Scientist: The target is the UPF0102 protein DEA97_09160 from Bacteroidota: MMNNIQLGNKGEKEAVDFLIFSGYKIIAKNWKKGKKEIDIIAKKNNTIAFIEVKTRSTDAFMDPAEAVDSKKQRNIIDAAEKYIIEKNLEEDIRFDIITLVKDSNNTRIEHYEDAFRSEPRFNHEY

The starting nanobody, numbered sequentially along its chain, is: DVQLQESGGGLVQAGGSLRLSCAASGSLSSLDYVGWWRQAPGKEREFVARIDRGGSTALADSVKGRFTISIDSAENTLALQMNRLKPEDTAVYYCFAIGTYSYWGQGTQVTVSS

This is the structural model for those sequences.
Amino acid sequence: MMNNIQLGNKGEKEAVDFLIFSGYKIIAKNWKKGKKEIDIIAKKNNTIAFIEVKTRSTDAFMDPAEAVDSKKQRNIIDAAEKYIIEKNLEEDIRFDIITLVKDSNNTRIEHYEDAFRSEPRFNHEY
Amino acid sequence: DVQLQESGGGLVQAGGSLRLSCAASGSLSSLDYVGWWRQAPGKEREFVARIDRGGSTALADSVKGRFTISIDSAENTLALQMNRLKPEDTAVYYCFAIGTYSYWGQGTQVTVSS
Repeated sequence: MMNNIQLGNKGEKEAVDFLIFSGYKIIAKNWKKGKKEIDIIAKKNNTIAFIEVKTRSTDAFMDPAEAVDSKKQRNIIDAAEKYIIEKNLEEDIRFDIITLVKDSNNTRIEHYEDAFRSEPRFNHEY
Repeated sequence: DVQLQESGGGLVQAGGSLRLSCAASGSLSSLDYVGWWRQAPGKEREFVARIDRGGSTALADSVKGRFTISIDSAENTLALQMNRLKPEDTAVYYCFAIGTYSYWGQGTQVTVSS
């Protein structure tokens, strides 16, 4: 049985393969700038998706928001903002979650598009 | 549950053509994505082409203009027409589909001689 770190690494490779097959262009994997991390950055049409990958060893249907807590969501949003500024992006932005559940000999992959959003904060512009 | 079976592989001279087929035990049109991957010796597998449920296609840049992907709904088969083949196209070609689970075929060898 793989530990959570080993499951996470394998799941990211499977998520990348799923995204490519689904028509995404992979822009970056494991993007890091300082302490900021994004699992996958991918583009389809005029949308850039910042994607968090969650791998689970058992099947339990969960709300995607429960799979990534609010602190992690904020960290991803903050990292994406830095990426957007650095690359001077003009595309539409989306935050996604991909979940993978291993079931004996099969993998169920679910892609939750627009799973969480950047909320206005009192120090952000409209 | 979906089982996929490829056919049509073989040896062909560079510049030639080959048509791969993939038969499915369930309706291909009910799947989210169906298509092809390939793997050359010593390399990671490579996306080739796919069709989504709406009929929209995507092909890898390395095969655009040379390969065509299609579904024959009447025969429930997925096809890959490969024209102007190059030695670099030599690989095992896998039929692949996404629905409730991901499904893989067994693979069919394509060898392009120079």

Colleague: All the structures and outcomes here are model predictions, with no experimental measurement behind them.

Scientist: What happens when the binder's Ile98 goes to Met?

Colleague: Predicted affinity decreases sharply. Ile98, in CDR3, rests against Phe18 and Phe21 on a target helix, whereas the mutant has no reliable placement. Met is also hydrophobic, so the loss may come from exchanging a compact, branched shape for a long, flexible one.

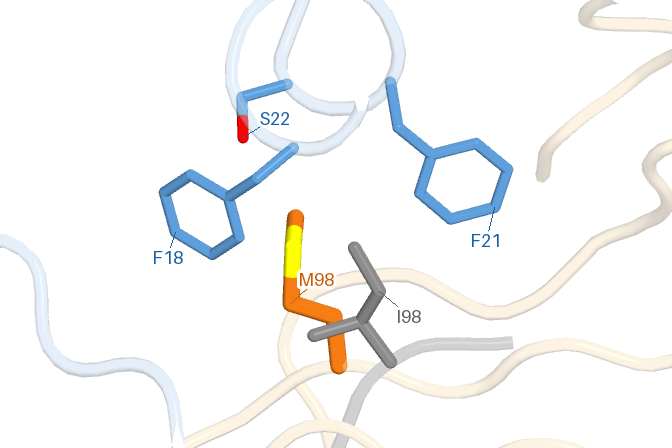
Ile98 to Met near target Phe18, Phe21 and Ser22, with the old side chain gray, the new one orange and target residues blue. Here and below, any dashes link polar atoms that lie close in one sampled model; the description keeps to bonds found in a majority of the models.

Scientist: What about Phe96 to Trp together with Thr100 to Trp, both in CDR3?

Colleague: That mutant ranks lower. Phe96 lies against the target's Phe21, and Thr100 only grazes its Arg108. With both tryptophans, the binding arrangement becomes uncertain. Added bulk is a plausible cause, but either mutation could be responsible.

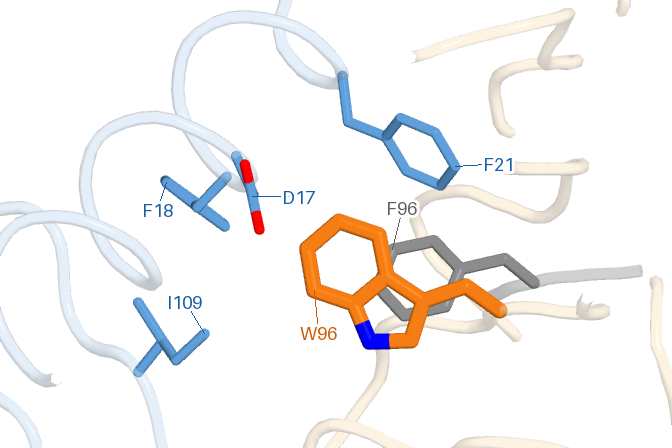
Phe96 to Trp, with target Asp17, Phe18, Phe21 and Ile109.

Scientist: And Tyr101 to Ser, in the same loop?

Colleague: It is predicted to be very harmful. Tyr101 hydrogen-bonds to the target's Asp103 and leans on its Asn106 and Thr107, while the mutant finds no convincing pose. Ser keeps a hydroxyl, but probably lacks the reach and surface that the ring supplies.

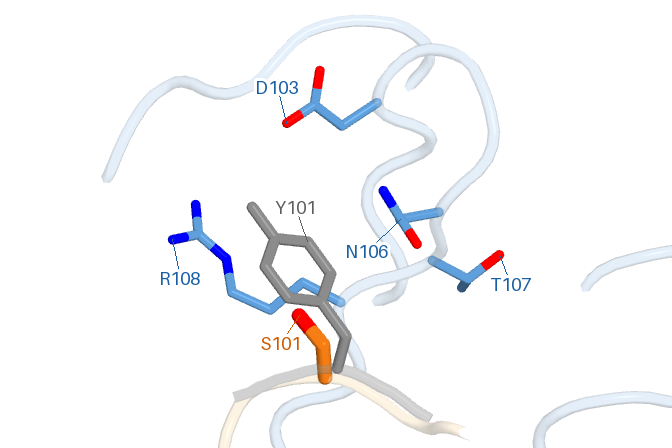
Tyr101 to Ser, overlaid on the earlier pose, with target Asp103, Asn106, Thr107 and Arg108.

Scientist: How does Thr100 to Asp fare?

Colleague: The modelled interaction gets much weaker. Thr100 only brushes the target's Arg108, and an acid might seem a natural partner for that positive charge. Yet the mutant cannot be placed with confidence, so a nearby opposite charge is evidently no guarantee of a gain.

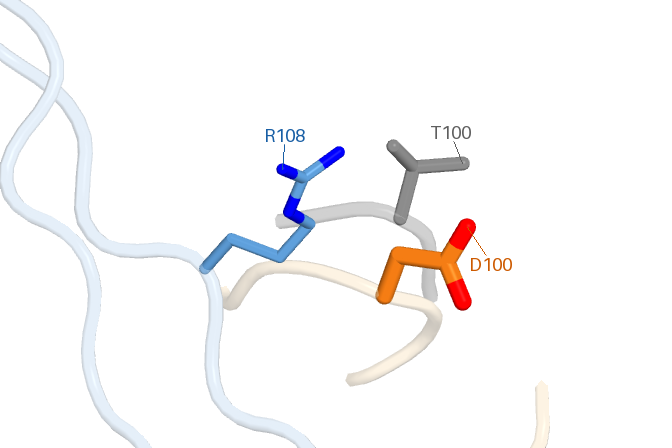
Thr100 to Asp, superimposed on the earlier pose, beside target Arg108.

Scientist: Then Thr100 to Gln, which is neutral?

Colleague: It ranks far lower, again without a dependable pose. Charge alone therefore seems not to be the issue. Thr100's faint contact explains little, though the loop's shape may be sensitive to this side chain.

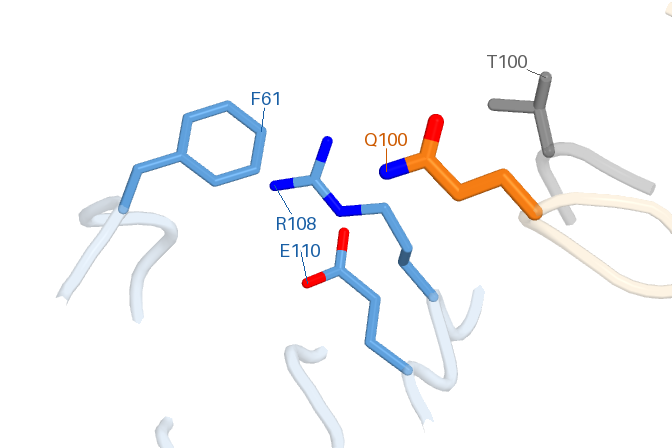
Thr100 to Gln, laid onto the earlier pose, with target Phe61, Arg108 and Glu110.

Scientist: Over in CDR1, what does Tyr33 to Gln do?

Colleague: Predicted affinity increases, and this mutant becomes the current lead. Tyr33 touches the target's Phe21 and Ser22, while Gln keeps only the Phe21 contact. A slimmer polar side chain may sit more comfortably at the end of that helix, but the contacts don't account for the gain.

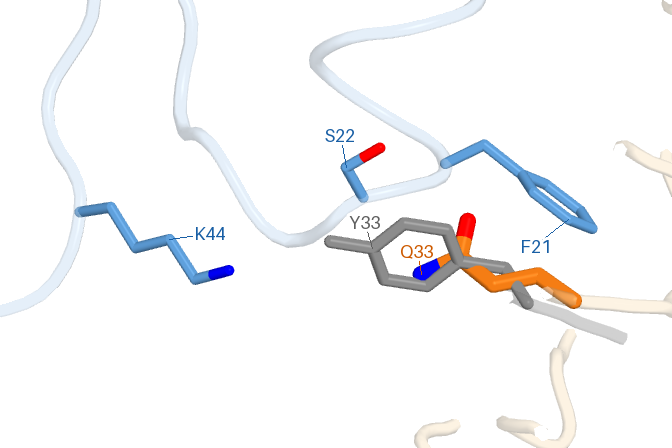
Tyr33 to Gln, with target Phe21, Ser22 and Lys44.

Scientist: With Gln33 in place, what about Ser102 to Met in CDR3?

Colleague: The modelled interaction gets stronger. Ser102 offers only a backbone-to-backbone hydrogen bond with the target's Thr107. Met preserves it and also nestles against the target's Glu14, Phe18, Thr107 and Ile109. Its long nonpolar side chain probably fills space between helix and strand that Ser leaves empty. Met102 joins Gln33 in the current lead.

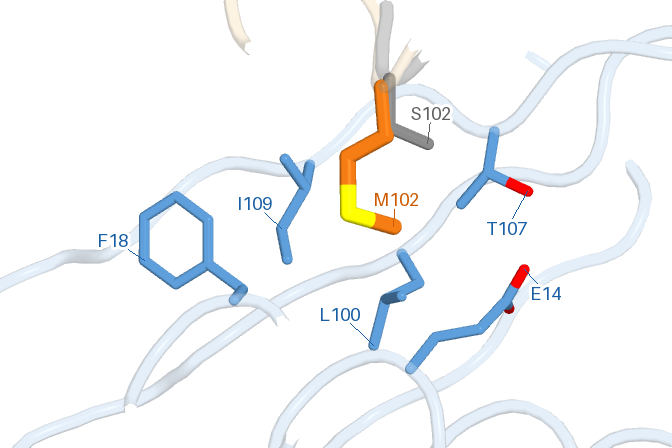
Ser102 to Met among target Glu14, Phe18, Leu100, Thr107 and Ile109.

Scientist: What if Tyr101 goes to Ile?

Colleague: That is predicted to be harmful. In the current lead, Tyr101 bonds to the target's Asp103 and covers its Asn106, Thr107 and Arg108. Ile retains only Asn106. The binder's Thr100 gains a backbone hydrogen bond with target Ile109, but apparently that cannot make up for losing the broad ring.

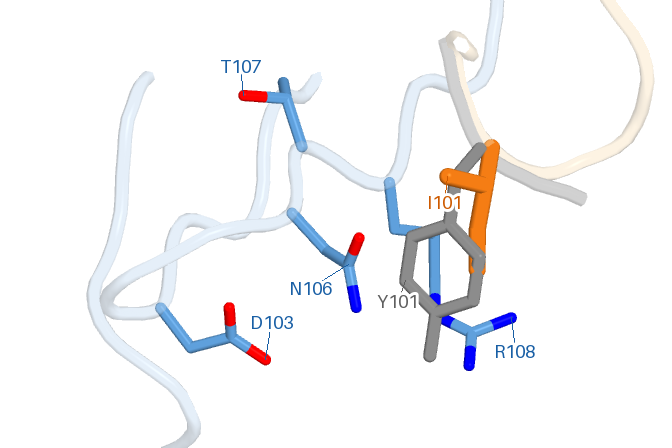
Tyr101 to Ile, with target Asp103, Asn106, Thr107 and Arg108.

Scientist: How about Val34 to Phe in CDR1, combined with Ile98 to Val?

Colleague: The pair is predicted to be harmless, without being an improvement, so neither is kept. Position 34 hardly reaches the target's Phe21 with either side chain. Val98, branched like Ile, still meets both Phe18 and Phe21. The binder's Thr100 also picks up packing with target Arg108 and a backbone bond with Ile109, to no net benefit.

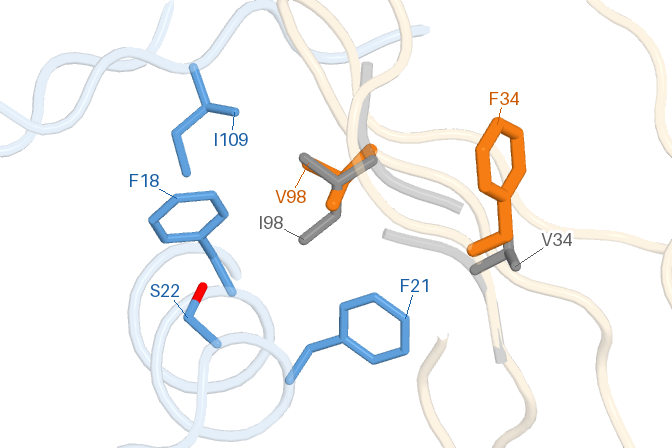
Ile98 to Val and Val34 to Phe, with target Phe18, Phe21, Ser22 and Ile109.

Scientist: And next door, Gly35 to Tyr?

Colleague: Predicted affinity decreases steeply. Gly35 sits just within reach of the target's Phe21, and the Tyr mutant has no trustworthy pose. The absence of a side chain may be what leaves room for that target ring.

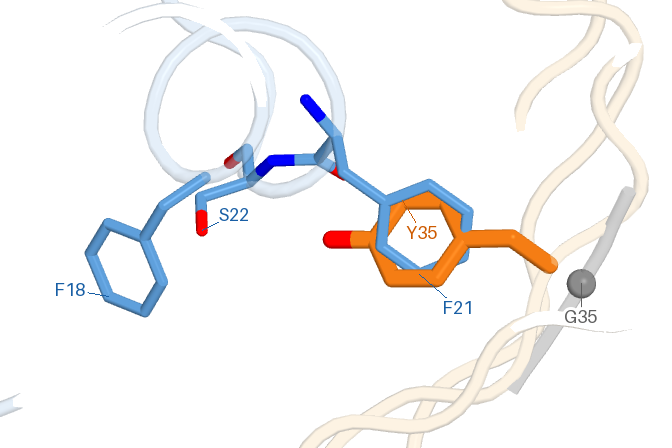
Gly35 to Tyr, overlaid on the earlier pose, with target Phe18, Phe21 and Ser22.

Scientist: What does Tyr101 to Phe do?

Colleague: The ranking is essentially unchanged, and the current lead keeps Tyr. Phe gives up the hydrogen bond to the target's Asp103 but still covers Asn106, Thr107 and Arg108. The binder's Met102 also loses its backbone bond and packing with Thr107. Set beside Ser and Ile, this suggests that the ring matters more than the hydroxyl.

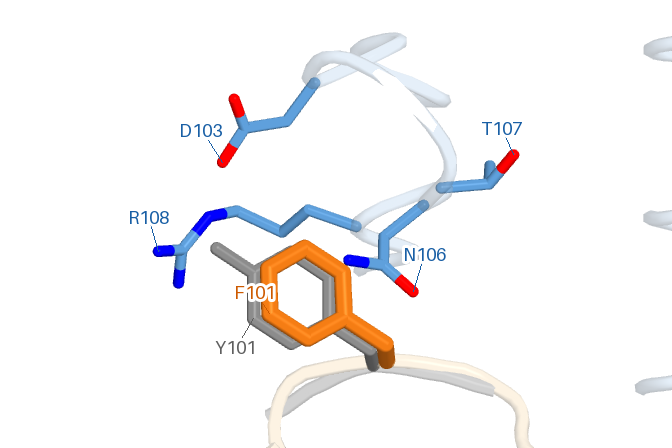
Tyr101 to Phe, with target Asp103, Asn106, Thr107 and Arg108.

Scientist: What about Gly35 to Val?

Colleague: This mutant ranks far lower. The glancing contact with the target's Phe21 gives way to an unresolved binding arrangement. Since Val is much smaller than Tyr, even modest bulk seems too much here, although the backbone might also need glycine's flexibility.

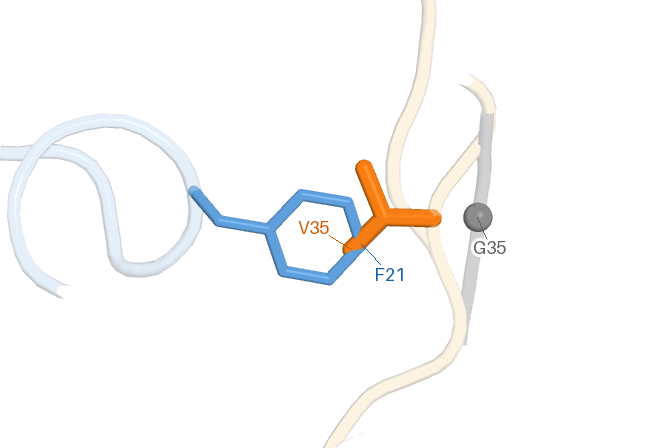
Gly35 to Val, superimposed on the earlier pose, beside target Phe21.

Scientist: And Met102 to Gln?

Colleague: The modelled interaction gets far weaker. Of Met's contacts with the target's Glu14, Phe18, Thr107 and Ile109, Gln holds only Ile109, and the backbone bond to Thr107 disappears. The two are similar in length, so the likely difficulty is putting a polar amide into a largely nonpolar space.

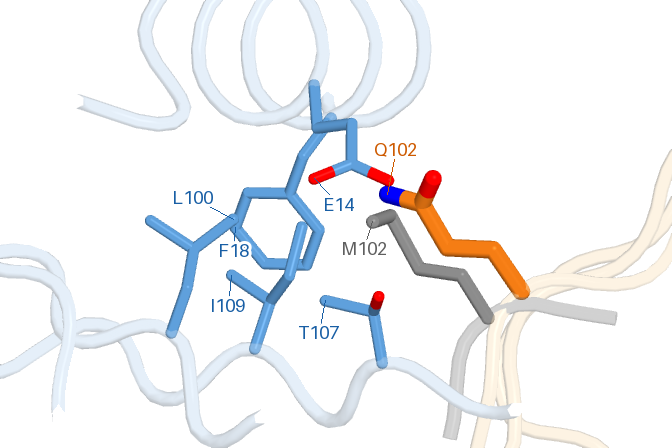
Met102 to Gln among target Glu14, Phe18, Leu100, Thr107 and Ile109.

Scientist: Suppose Arg50 goes to Met in CDR2, along with Tyr101 to Val?

Colleague: The combination is predicted to be severely harmful. Arg50 lies against the target's Phe21 and hydrogen-bonds to its backbone, a bond that a Met side chain cannot supply. Val removes the ring that spans target Asn106 to Arg108. No clear pose emerges, and the two effects can't be separated.

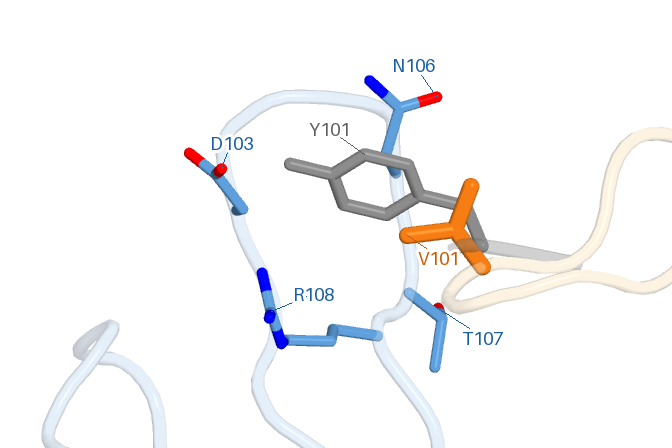
Tyr101 to Val, laid onto the earlier pose, with target Asp59, Asp103, Asn106, Thr107 and Arg108.

Scientist: What comes of Ser56 to Asp in CDR2, with Thr100 to Gly?

Colleague: Predicted affinity increases, and both mutations enter the current lead. Position 56 has no lasting contact with the target before or after. Thr100 merely skims the target's Arg108 and Ile109, whereas Gly100 forms a backbone-to-backbone hydrogen bond with Ile109. The binder's Asp1 now bonds to target Asn106, its Tyr103 rests on that same residue, and its Tyr101 adds packing with target Asp103.

Glycine may let CDR3 settle closer to the target strand. However, neither mutation appears alone, and the Ile109 bond also turns up in earlier mutants that bring no gain.

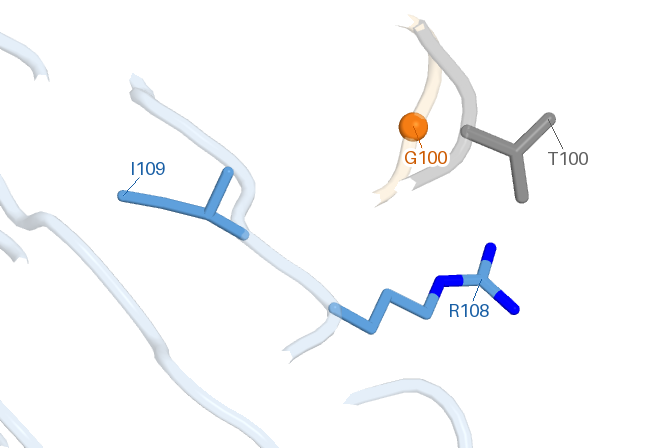
Thr100 to Gly beside target Arg108 and Ile109.

Scientist: From there, how about Ile98 to Tyr with Tyr101 to Glu?

Colleague: That mutant ranks much lower. Tyr98 keeps the target's Phe18 and reaches Ile109, bonding to its backbone, but leaves Phe21. Glu101 touches only target Arg108, giving up Asp103, Asn106 and Thr107. The binder's Asp1 and Tyr103 lose Asn106 too. The new contacts seem a poor trade, though neither mutation can be singled out.

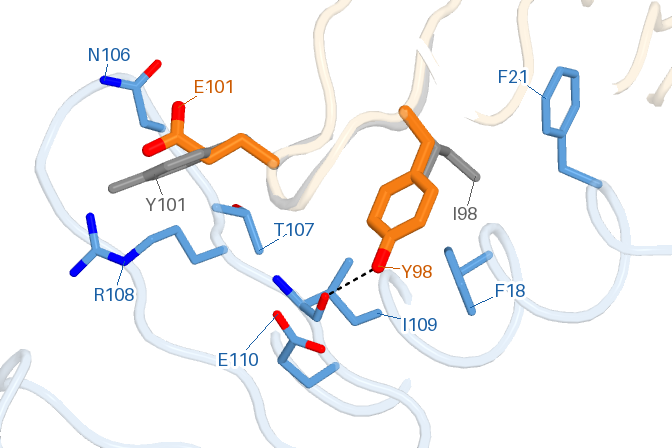
Tyr101 to Glu and Ile98 to Tyr, with target Phe18, Phe21 and Asn106 through Glu110.

Scientist: And Phe96 to Gly together with Tyr101 to Leu?

Colleague: Predicted affinity decreases greatly, and the complex has no well-defined pose. One aromatic ring is removed from the target's Phe21, and another from its Asp103 and Asn106 to Arg108. Probably too much contact surface goes, but each mutation's share is unknown.

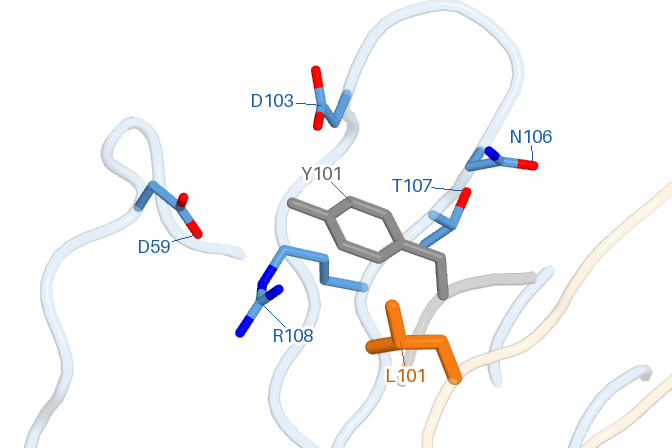
Tyr101 to Leu, overlaid on the earlier pose, with target Asp59, Asp103, Asn106, Thr107 and Arg108.

Scientist: What if Met102 goes back to Ser?

Colleague: The reversal is predicted to be very harmful. Ser keeps the backbone bond with the target's Thr107 and adds another hydrogen bond to that backbone. It loses the packing Met now makes with target Glu14, Thr107 and Ile109, which suggests that filling this space is worth more than an extra polar bond.

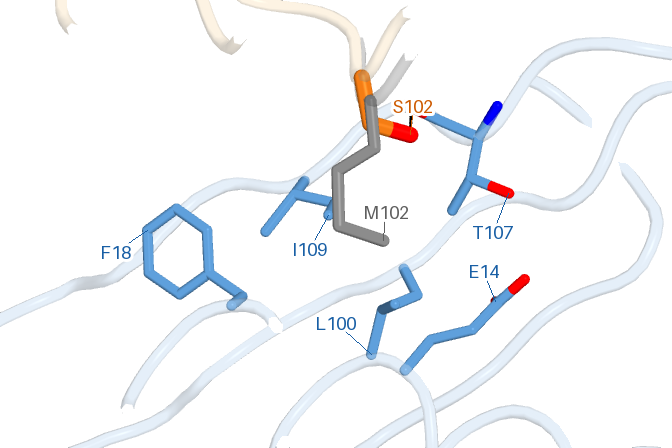
Met102 to Ser among target Glu14, Phe18, Leu100, Thr107 and Ile109.

Scientist: How does Ile98 to Thr do?

Colleague: The modelled interaction stays about as strong, so Ile remains. Thr holds on to the target's Phe18 but not Phe21, and the binder's Met102 stops packing against target Thr107. Ile, Val and Thr all branch close to the backbone, unlike Met and Tyr, so compact shape may count for more here than hydrophobicity.

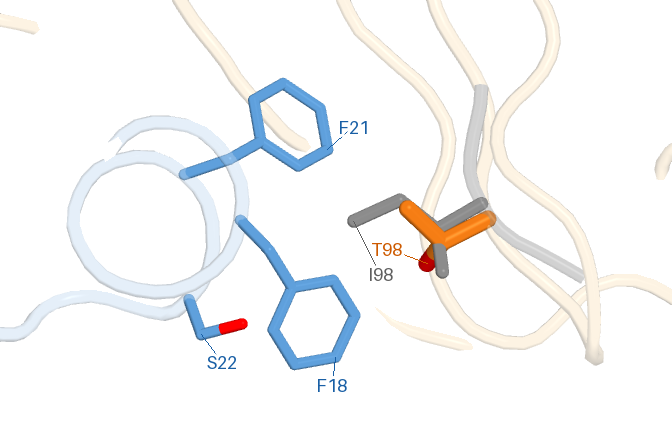
Ile98 to Thr, with target Phe18, Phe21 and Ser22.

Scientist: Which design comes out best overall?

Colleague: The current lead, carrying Tyr33 to Gln, Ser56 to Asp, Thr100 to Gly and Ser102 to Met. It ranks far higher than the start, and its interface is predicted with confidence: DVQLQESGGGLVQAGGSLRLSCAASGSLSSLDQVGWWRQAPGKEREFVARIDRGGDTALADSVKGRFTISIDSAENTLALQMNRLKPEDTAVYYCFAIGGYMYWGQGTQVTVSS

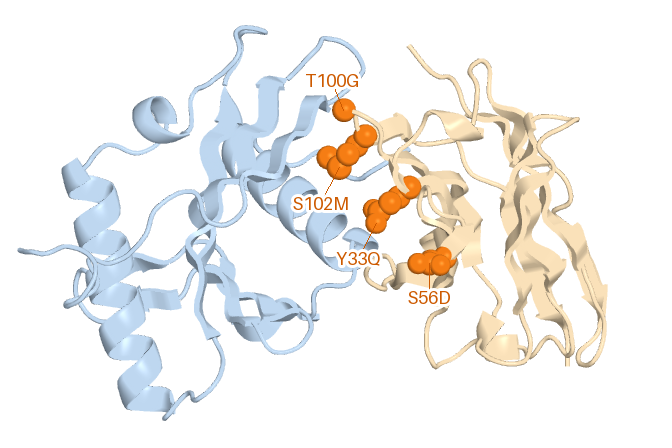
The whole final complex, with the target pale blue, the binder pale orange and the side chains that differ from the start as orange spheres.

Scientist: So what does this target want from a binder?

Colleague: The predictions favor a close fit around the target's Phe21, supplied by the binder's Gln33, Trp37, Phe47, Arg50, Phe96 and Ile98. Gln33 is preferred to Tyr and, in the final model, hydrogen-bonds to target Ser22. Position 98 suits a compact, branched side chain, and position 35 is best left as Gly. Framework Trp37 also meets target Asp17 and Ile20, while Arg45 forms a salt bridge with Asp17 despite lying near the like-charged Lys13, but neither binder residue is varied here.

They also favor CDR3 pairing its backbone with the target's Thr107 and Ile109, with an aromatic ring at binder position 101 and a long nonpolar Met at 102. Gly100 is favored too, with the caveat that it arrives alongside Asp56. What they count against is added bulk at 35, Met at 98, Asp or Gln at 100, loss of the ring at 101, and a short or polar side chain at 102.